# Substitutions in an antibody Fv against a CpXC domain-containing protein

The target was a CpXC domain-containing protein: MIPFENTWPYERIGQDVYVTSCPFCHAANVLLPLKLKDLSELREGVKKLLVFPCCRNKETLVDADQDYLLAGRPLRRYGKE

The starting Fv, numbered sequentially along its heavy (H:) and light (L:) chains, was: VH: QVQLQESGPGLVKPSETLSLTCTVSGFSVSSSAWHWVRQAPGKGLEWLGVILRDEDTDYNTPFTSRLTISVDTSKNQFSLKLSSVTAADTAVYYCARNYNFVIYHWGQGTLVTVSS VL: EIVLTQSPDFQSVTPKEKVTITCRASQSIGIFLHWYQQKPDQSPKLLIKHASTLLSGIPSRFSGSGSGTDFTLTINSLEAEDAATYYCQQDYTALITFGQGTKLEIK

Predicted starting complex, target first:
């Protein structure tokens, strides 16, 4: 079972990949530096280093499905910050 | 308004450590990411590195063994140390703030000369 | 490392003419390309972020376009104060890079 804490929801609009909220700084509607090809490569087991442009925090992605990016460590925090 | 001011020695001897401080006014140093960028005389801009809100750092590849960026929240400052300098490290050094997803606010820059 | 190559390195231009500066990335960077202006003895100043978004207070004669690998900065009707060096910069990866610069000089 993939840990829910290691997942983060993303949206696709055309060729663009967004998150509605940054898991680190909570900035809204962040365009990610990812291509649709990167999502395909993640599903094939190619790891990708993602930099969140809002805060420059980075995370290694290890997989992706239709709804979630999967990281190698927890992305979710208890409560609000 | 956010203001950044570089300070430190203008002359550094070869093989020694270049040490600069950026004093931040109008905003907390702990609330942004902060960059160092340099420019050798007559040359282009060269990104050195960034320190994040959680104090994690990213350094440009040629500098990974010589560069340290750190923050001092009690003084509202962040700093650069570049070890084992040579004449090639002579440059104007800028500190800068990441704001609205980009490198946005810049200090005035300070010239550091590496010479015997 | 993503290399940004600007063209031309140098251009001498008559006032009121249109100026075009290009930036080519060694791999696709989406719209994660920004343009700076640097006048002599001054700090760089951000003009355009994310390829085409003009910053507040920047004259409307400046515009940017492109995505992926090919990007353009355009100055419509050049003015004397636009004499400067222009840099493109990418932040698509953790390793930030600048182009080598394009110096504009007024005839």
């Amino acid at each position: 079972m993939i840990p829910f804490e290691n997942t983060w929801p993303y949206e696709r609009i055309g060729q663009d990949v967004y998150v509605t909220s940054c898991p680190f700084c909570h900035a809204a509607n962040v365009l990610l530096p990812l291509k649709l090809k990167d999502l395909s490569e993640l599903r094939e087991g190619v790891k990708k280093l993602l930099v969140f442009p809002c805060c420059r925090n980075k995370e290694t992605l290890v997989d992706a499905d239709q709804d979630y990016l999967l990281a190698g460590r927890p992305l979710r925090r208890y409560g609000k910050e | 308004q956010v203001q950044l001011q570089e300070s430190g020695p203008g002359l550094v001897k070869p093989s020694e450590t270049l040490s600069l401080t950026c004093t931040v006014s109008g905003f907390s140093v702990s609330s942004s990411a902060w960059h160092w960028v340099r420019q050798a005389p007559g040359k282009g801009l060269e990104w050195l590195g960034v320190i994040l809100r959680d104090e994690d750092t990213d350094y440009n590849t040629p500098f990974t063994s010589r560069l340290t960026i750190s923050v001092d929240t009690s003084k509202n400052q962040f700093s650069l140390k570049l070890s084992s300098v040579t004449a090639a490290d002579t440059a104007v050094y800028y500190c800068a703030r990441n704001y609205n997803f980009v490198i946005y606010h810049w200090g005035q820059g300070t010239l550091v000369t590496v010479s015997s | 490392e993503i290399v940004l190559t600007q063209s031309p390195d140098f251009q001498s231009v008559t006032p009121k003419e249109k100026v075009t500066i290009t930036c080519r990335a060694s791999q696709s960077i989406g719209i994660f390309l920004h343009w700076y202006q640097q006048k002599p003895d001054q700090s760089p100043k951000l003009l355009i972020k994310h390829a085409s978004t003009l910053l507040s207070g920047i004259p409307s004669r400046f515009s940017g376009s492109g995505s992926g690998t090919d990007f353009t900065l355009t100055i419509n009707s050049l003015e004397a104060e636009d004499a400067a060096t222009y840099y493109c910069q990418q932040d698509y990866t953790a390793l930030i890079t600048f182009g080598q610069g394009t110096k504009l000089e007024i005839k």

All structures and outcomes described here were computed, and none was confirmed by experiment.

## 1. H:D54E and L:D91G

With H:D54E and L:D91G, predicted binding weakened greatly relative to the starting design, which remained the incumbent. H:Asp54 had only grazed target Asn57, while the backbone of L:Asp91 had hydrogen-bonded to target Arg56. Glycine retains those backbone atoms but adds flexibility, which may have unsettled CDR-L3. The variant had no reliable pose against which to check this.

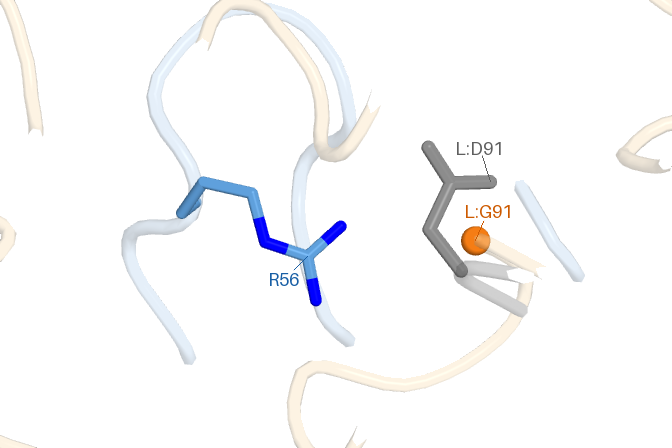
L:D91G overlaid on the incumbent's pose near target Arg56, with the old side chain in gray, the new residue in orange and the target in blue. Here and below, any dashes link polar atoms that lie close in one sampled model; some don't hold up in repeat predictions, and the text doesn't count them.

## 2. H:R53Q and L:D91T

After H:R53Q and L:D91T, the binder was predicted to hold the target far more loosely than the incumbent did. H:Arg53 had made only marginal contact with target Cys25. A β-branched threonine might have distorted the L:91 backbone that bonded to target Arg56, but the complex was too uncertain to show this.

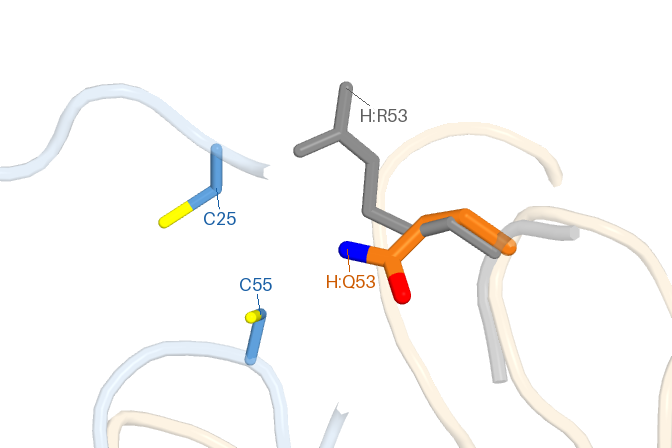
H:R53Q overlaid on the incumbent's pose near target Cys25 and Cys55.

## 3. H:F101I and L:F32T

The binder with H:F101I and L:F32T was expected to bind far less avidly than the incumbent. H:Phe101 had rested against target Ala27, Val30, Pro53 and Cys54, and L:Phe32 against target Leu31, Leu32, Pro33 and Pro53. Removing both rings plausibly left too little cover for this largely nonpolar surface, although no dependable pose emerged.

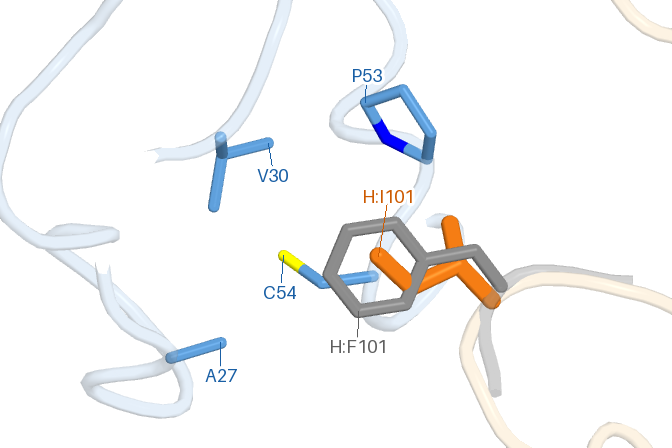
H:F101I overlaid on the incumbent's pose near target Ala27, Val30, Pro53 and Cys54.

## 4. H:D58G and L:I31T

For H:D58G with L:I31T, modelled binding fell far below that of the incumbent, and the binder could not be placed with confidence. H:Asp58 had formed a salt bridge with target Lys58, and L:Ile31 had touched target Leu31. Glycine removed the charge and threonine offered less hydrocarbon, so either could have contributed.

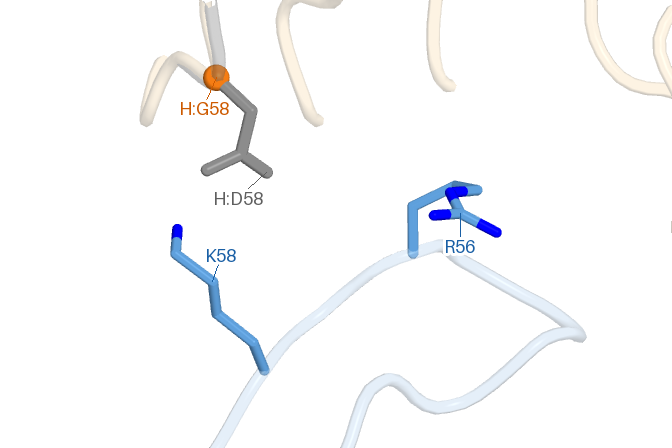
H:D58G overlaid on the incumbent's pose near target Arg56 and Lys58.

## 5. H:L52F and H:F101Y

After H:L52F and H:F101Y, the predicted hold on the target was much looser than the incumbent's. H:Leu52 had lain against target Arg56 and Asn57, and H:Phe101 against the patch around target Pro53. Both substitutions added bulk, making crowding a reasonable guess in the absence of a trustworthy pose.

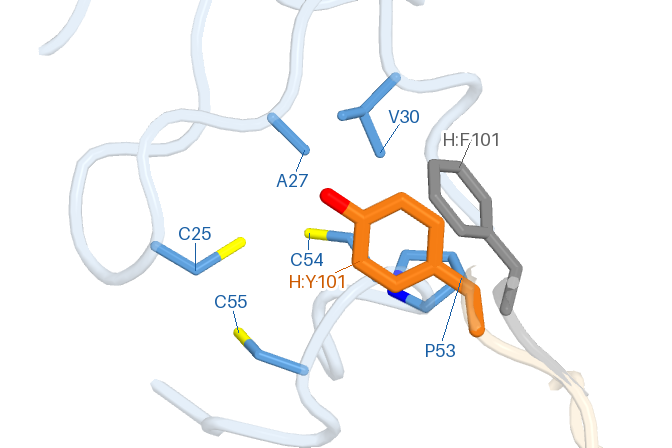
H:F101Y overlaid on the incumbent's pose near target Cys25, Ala27, Val30, Pro53, Cys54 and Cys55.

## 6. L:F32M and L:Y92M

The variant carrying L:F32M and L:Y92M was expected to bind much less avidly than the incumbent. Both rings had contacted target Pro33, and L:Tyr92 had also hydrogen-bonded to its backbone. Flat aromatic faces suit proline rings, and flexible methionines may have replaced them poorly. The new contacts could not be established.

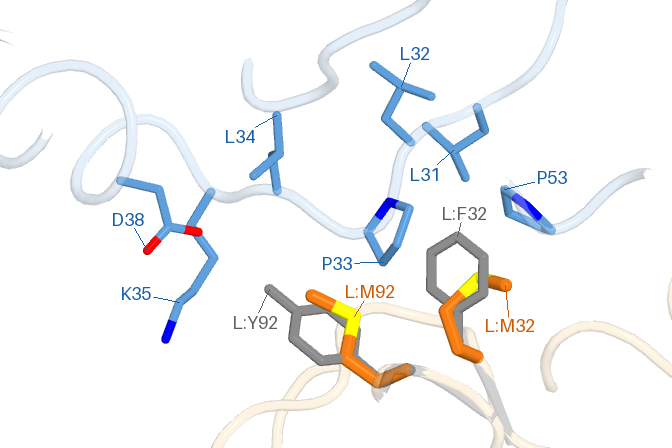
L:F32M and L:Y92M overlaid on the incumbent's pose near target Leu31 to Lys35, Asp38 and Pro53.

## 7. H:F101N and L:S28N

With H:F101N and L:S28N, predicted binding was essentially unchanged, and the incumbent stood. H:Asn101 gave up target Ala27 and Val30 but stayed against Pro53 and Cys54, hydrogen-bonding to the latter's backbone. L:Asn28 met target Lys35, which serine had scarcely reached, and H:Asn98 gained a bond to the backbone of target Pro53.

Meanwhile, H:Asp56 lost its salt bridge to target Lys58, L:Phe32 left target Pro53, and L:Asp91 lost its bond to target Arg56. Gains and losses apparently cancelled, suggesting that H:101 did not require a ring.

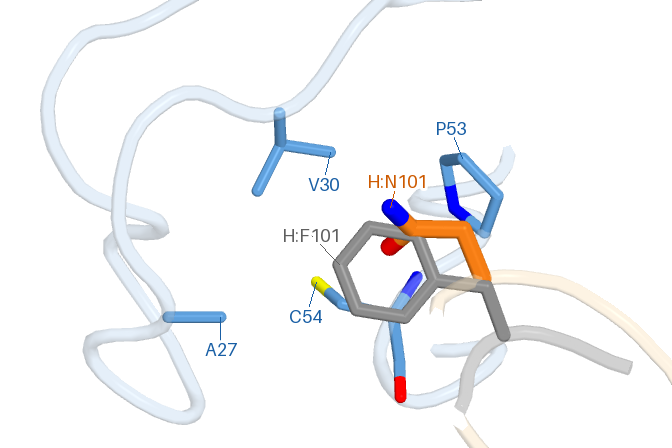
H:F101N with target Ala27, Val30, Pro53 and Cys54.

## 8. L:Y92F

After L:Y92F alone, the binder was predicted to hold the target more loosely than the incumbent did. The ring still lay against target Pro33, but the hydrogen bond to that residue's backbone disappeared with the hydroxyl. In this setting, the bond appeared to be useful.

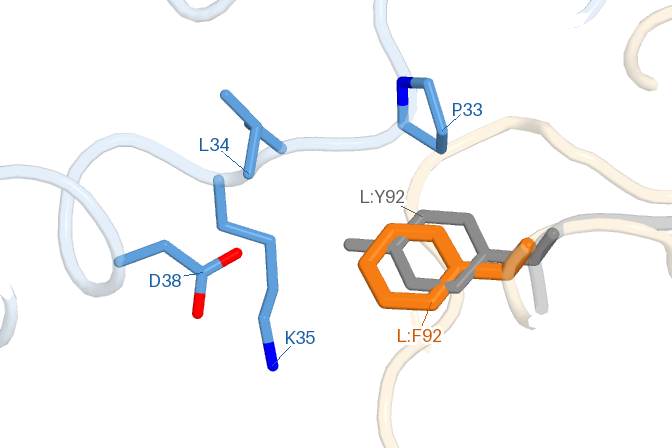
L:Y92F with target Pro33, Leu34, Lys35 and Asp38.

## 9. L:S28E and L:Y92I

The binder with L:S28E and L:Y92I was expected to bind far less avidly than the incumbent. Glutamate could in principle have paired with target Lys35, but no credible pose supported this. Isoleucine lacked both the ring and the hydroxyl that had engaged target Pro33, a possible source of the loss.

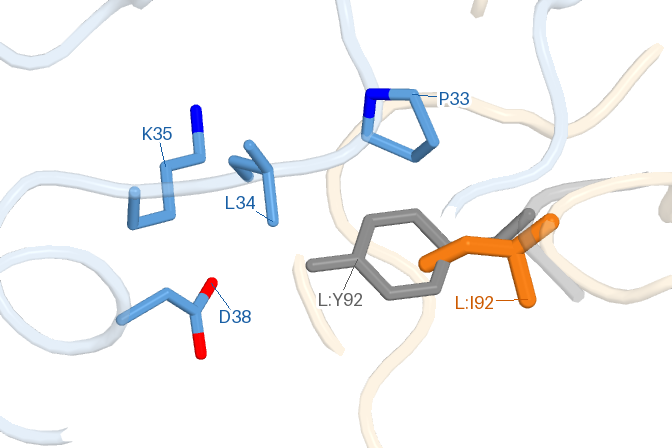
L:Y92I with target Pro33, Leu34, Lys35 and Asp38.

## 10. H:F101I and L:D91Q

With H:F101I and L:D91Q, computed binding weakened sharply relative to the incumbent. The original residues had supplied packing around target Pro53 and a backbone bond to target Arg56, and the variant's placement was unresolved. Every substitution at L:91 had accompanied a large loss, but always with a partner, leaving its own role uncertain.

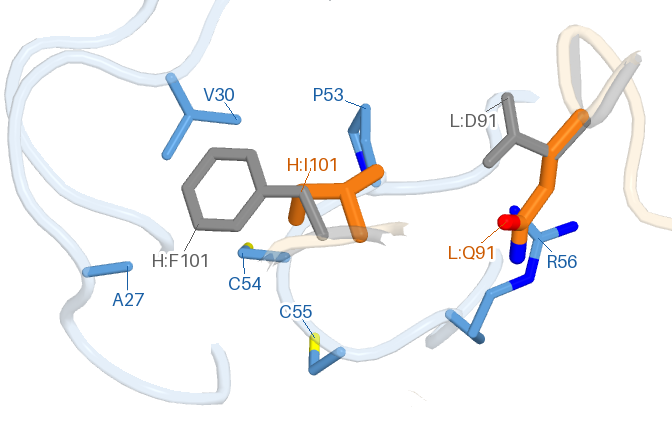
H:F101I and L:D91Q overlaid on the incumbent's pose near target Ala27, Val30 and Pro53 to Arg56.

## 11. H:F101L and L:I31D

After H:F101L and L:I31D, the modelled grip was far looser than the incumbent's, with no well-defined pose. Leucine kept H:101 hydrophobic but altered its shape. Aspartate put a charge where L:Ile31 had met target Leu31, which may have incurred an uncompensated cost of desolvation.

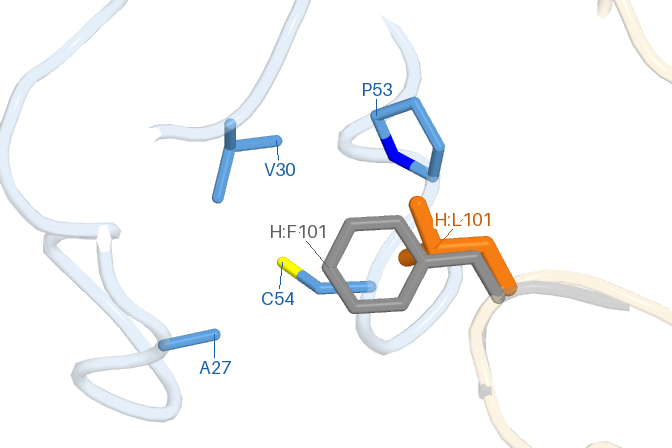
H:F101L overlaid on the incumbent's pose near target Ala27, Val30, Pro53 and Cys54.

## 12. H:L52Y and L:T93M

The variant with H:L52Y and L:T93M was expected to bind much less avidly than the incumbent, still the starting design. Tyrosine may have crowded target Arg56 and Asn57, while methionine may have shifted the L:93 backbone that had bonded to the same arginine. The pose was too doubtful to distinguish these explanations.

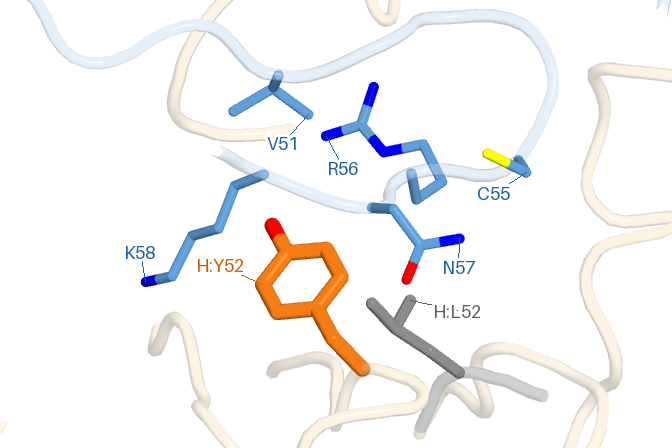
H:L52Y with target Val51 and Cys55 to Lys58.

## 13. H:F101D

With H:F101D, predicted binding improved, and this variant became the incumbent. Aspartate kept contact with target Pro53 and Cys54 while releasing Ala27 and Val30. H:Ala33 now met target Arg56, L:His50 met target Leu31, and H:Asn98 hydrogen-bonded to the backbone of target Pro53.

H:Asp56, L:Phe32 and L:Asp91 lost the same contacts as in variant 7. The improvement belonged to a single substitution, but its mechanism was probably indirect, with a smaller polar residue letting neighboring loops settle against the target.

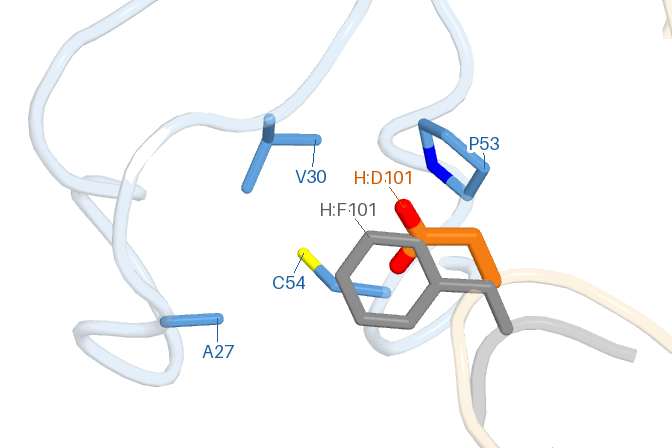
H:F101D with target Ala27, Val30, Pro53 and Cys54.

## 14. H:L52S and H:R53S

After H:L52S and H:R53S, the binder was predicted to hold the target more tightly than the incumbent did, and both were carried forward with H:F101D. H:Ser52 preserved the packing against target Arg56 and Asn57 and added a hydrogen bond to Asn57. H:Ser53 bonded to that asparagine too, and made a backbone-to-backbone bond with target Cys55, whereas arginine had merely brushed target Cys25.

Nearby, the H:Asp54 backbone bonded to target Asn57, H:Ala33 reached target Cys55, and H:Val50 reached target Arg56. Small side chains apparently let CDR-H2 approach closely enough to satisfy these polar groups, although neither serine was tested alone.

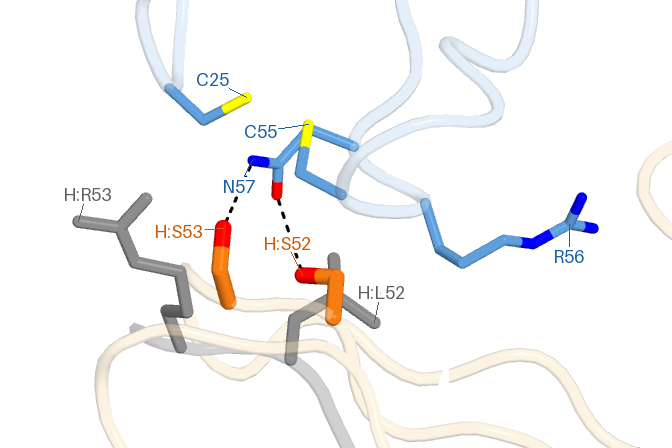
H:L52S and H:R53S with target Cys25, Cys55, Arg56 and Asn57.

## 15. H:S52Y and H:D56F

The binder with H:S52Y and H:D56F was expected to bind far less avidly than the incumbent and was not retained. H:Ser52 had bonded to target Asn57, and H:Asp56 had by then regained its salt bridge with target Lys58. No convincing pose emerged, but the rings plausibly disrupted both interactions. Every aromatic tried at H:52 had accompanied a large loss, though never in isolation.

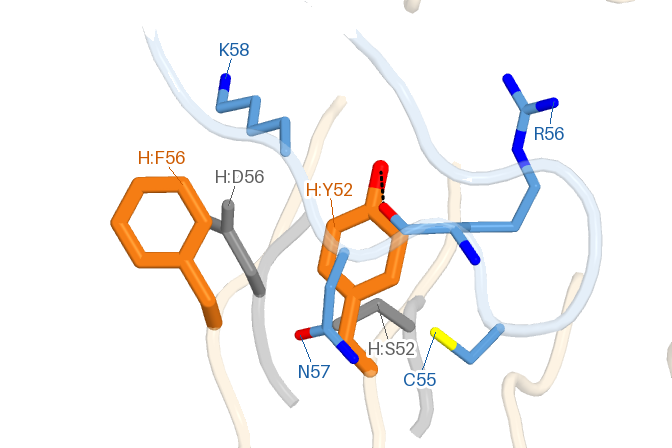
H:S52Y and H:D56F with target Cys55 to Lys58.

## 16. H:D101S and L:Y92F

With H:D101S and L:Y92F, predicted binding improved relative to the incumbent, and both were kept. H:Ser101 no longer packed against target Cys54 but retained the Pro53 contact and a hydrogen bond to the Cys54 backbone, which aspartate had by then acquired. H:Asn98 gained a bond to that backbone as well.

In the incumbent, L:Tyr92 had touched target Pro33 and Lys35 and bonded to Asp38. Phenylalanine lost this bond but lay along target Pro33, Leu34 and Lys35. The same substitution had been unfavorable in variant 8, where tyrosine had a different bonding partner. Either the hydroxyl had become dispensable, or H:D101S outweighed its loss.

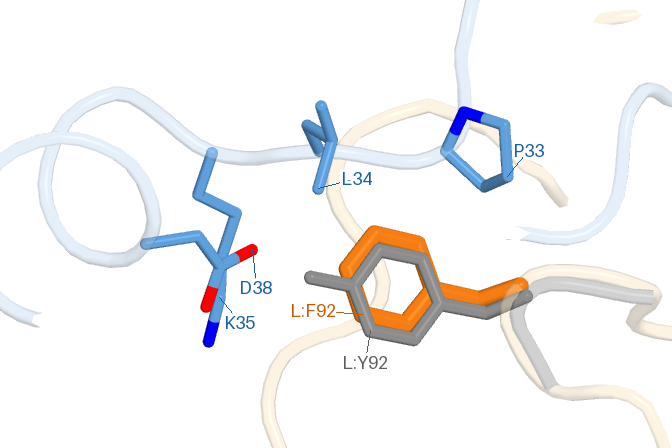
L:Y92F with target Pro33, Leu34, Lys35 and Asp38.

## The resulting design and the target's preferences

Variant 16 was the best design overall: VH: QVQLQESGPGLVKPSETLSLTCTVSGFSVSSSAWHWVRQAPGKGLEWLGVISSDEDTDYNTPFTSRLTISVDTSKNQFSLKLSSVTAADTAVYYCARNYNSVIYHWGQGTLVTVSS VL: EIVLTQSPDFQSVTPKEKVTITCRASQSIGIFLHWYQQKPDQSPKLLIKHASTLLSGIPSRFSGSGSGTDFTLTINSLEAEDAATYYCQQDFTALITFGQGTKLEIK

It carried H:L52S, H:R53S, H:F101S and L:Y92F, and was predicted to bind far better than the start, through a confidently modelled interface.

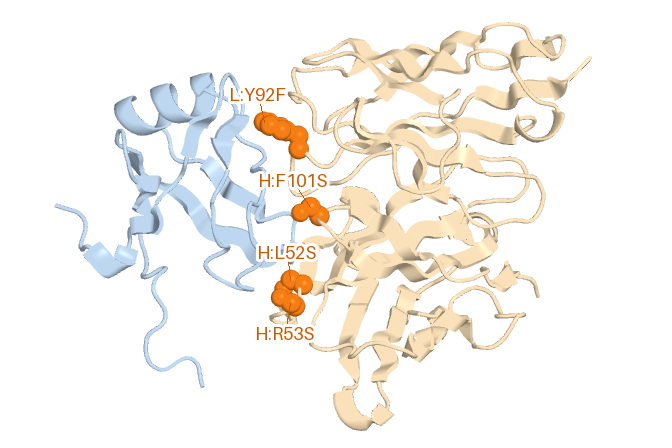
The final complex, with the target pale blue, the binder pale orange and the side chains differing from the start as orange spheres.

The predictions favored small polar residues facing target Pro53 to Asn57. Serines at H:52 and H:53 bonded to target Asn57, as did H:Asp54, while H:Ser101 and H:Asn98 engaged the target backbone. Acidic residues suited the adjoining positive charges, with H:Asp56 and H:Asp58 pairing with target Lys58, and H:Asp54 with target Arg77. H:Ala33, H:Val50 and L:Ile96 supplied compact nonpolar packing against target Arg56.

Along target Leu31 to Lys35, the models favored hydrophobic and aromatic surfaces: L:Ile31, L:Phe32, L:His50 and a ring at L:92, whose hydroxyl helped in the starting context. They disfavored variants with aromatics at H:52, nonaromatic residues at L:32 or L:92, polar residues at L:31, other large hydrophobes at H:101, or replacement of H:Asp56, H:Asp58 or L:Asp91. Because these warnings came from paired substitutions, they applied more firmly to the combinations than to any single position.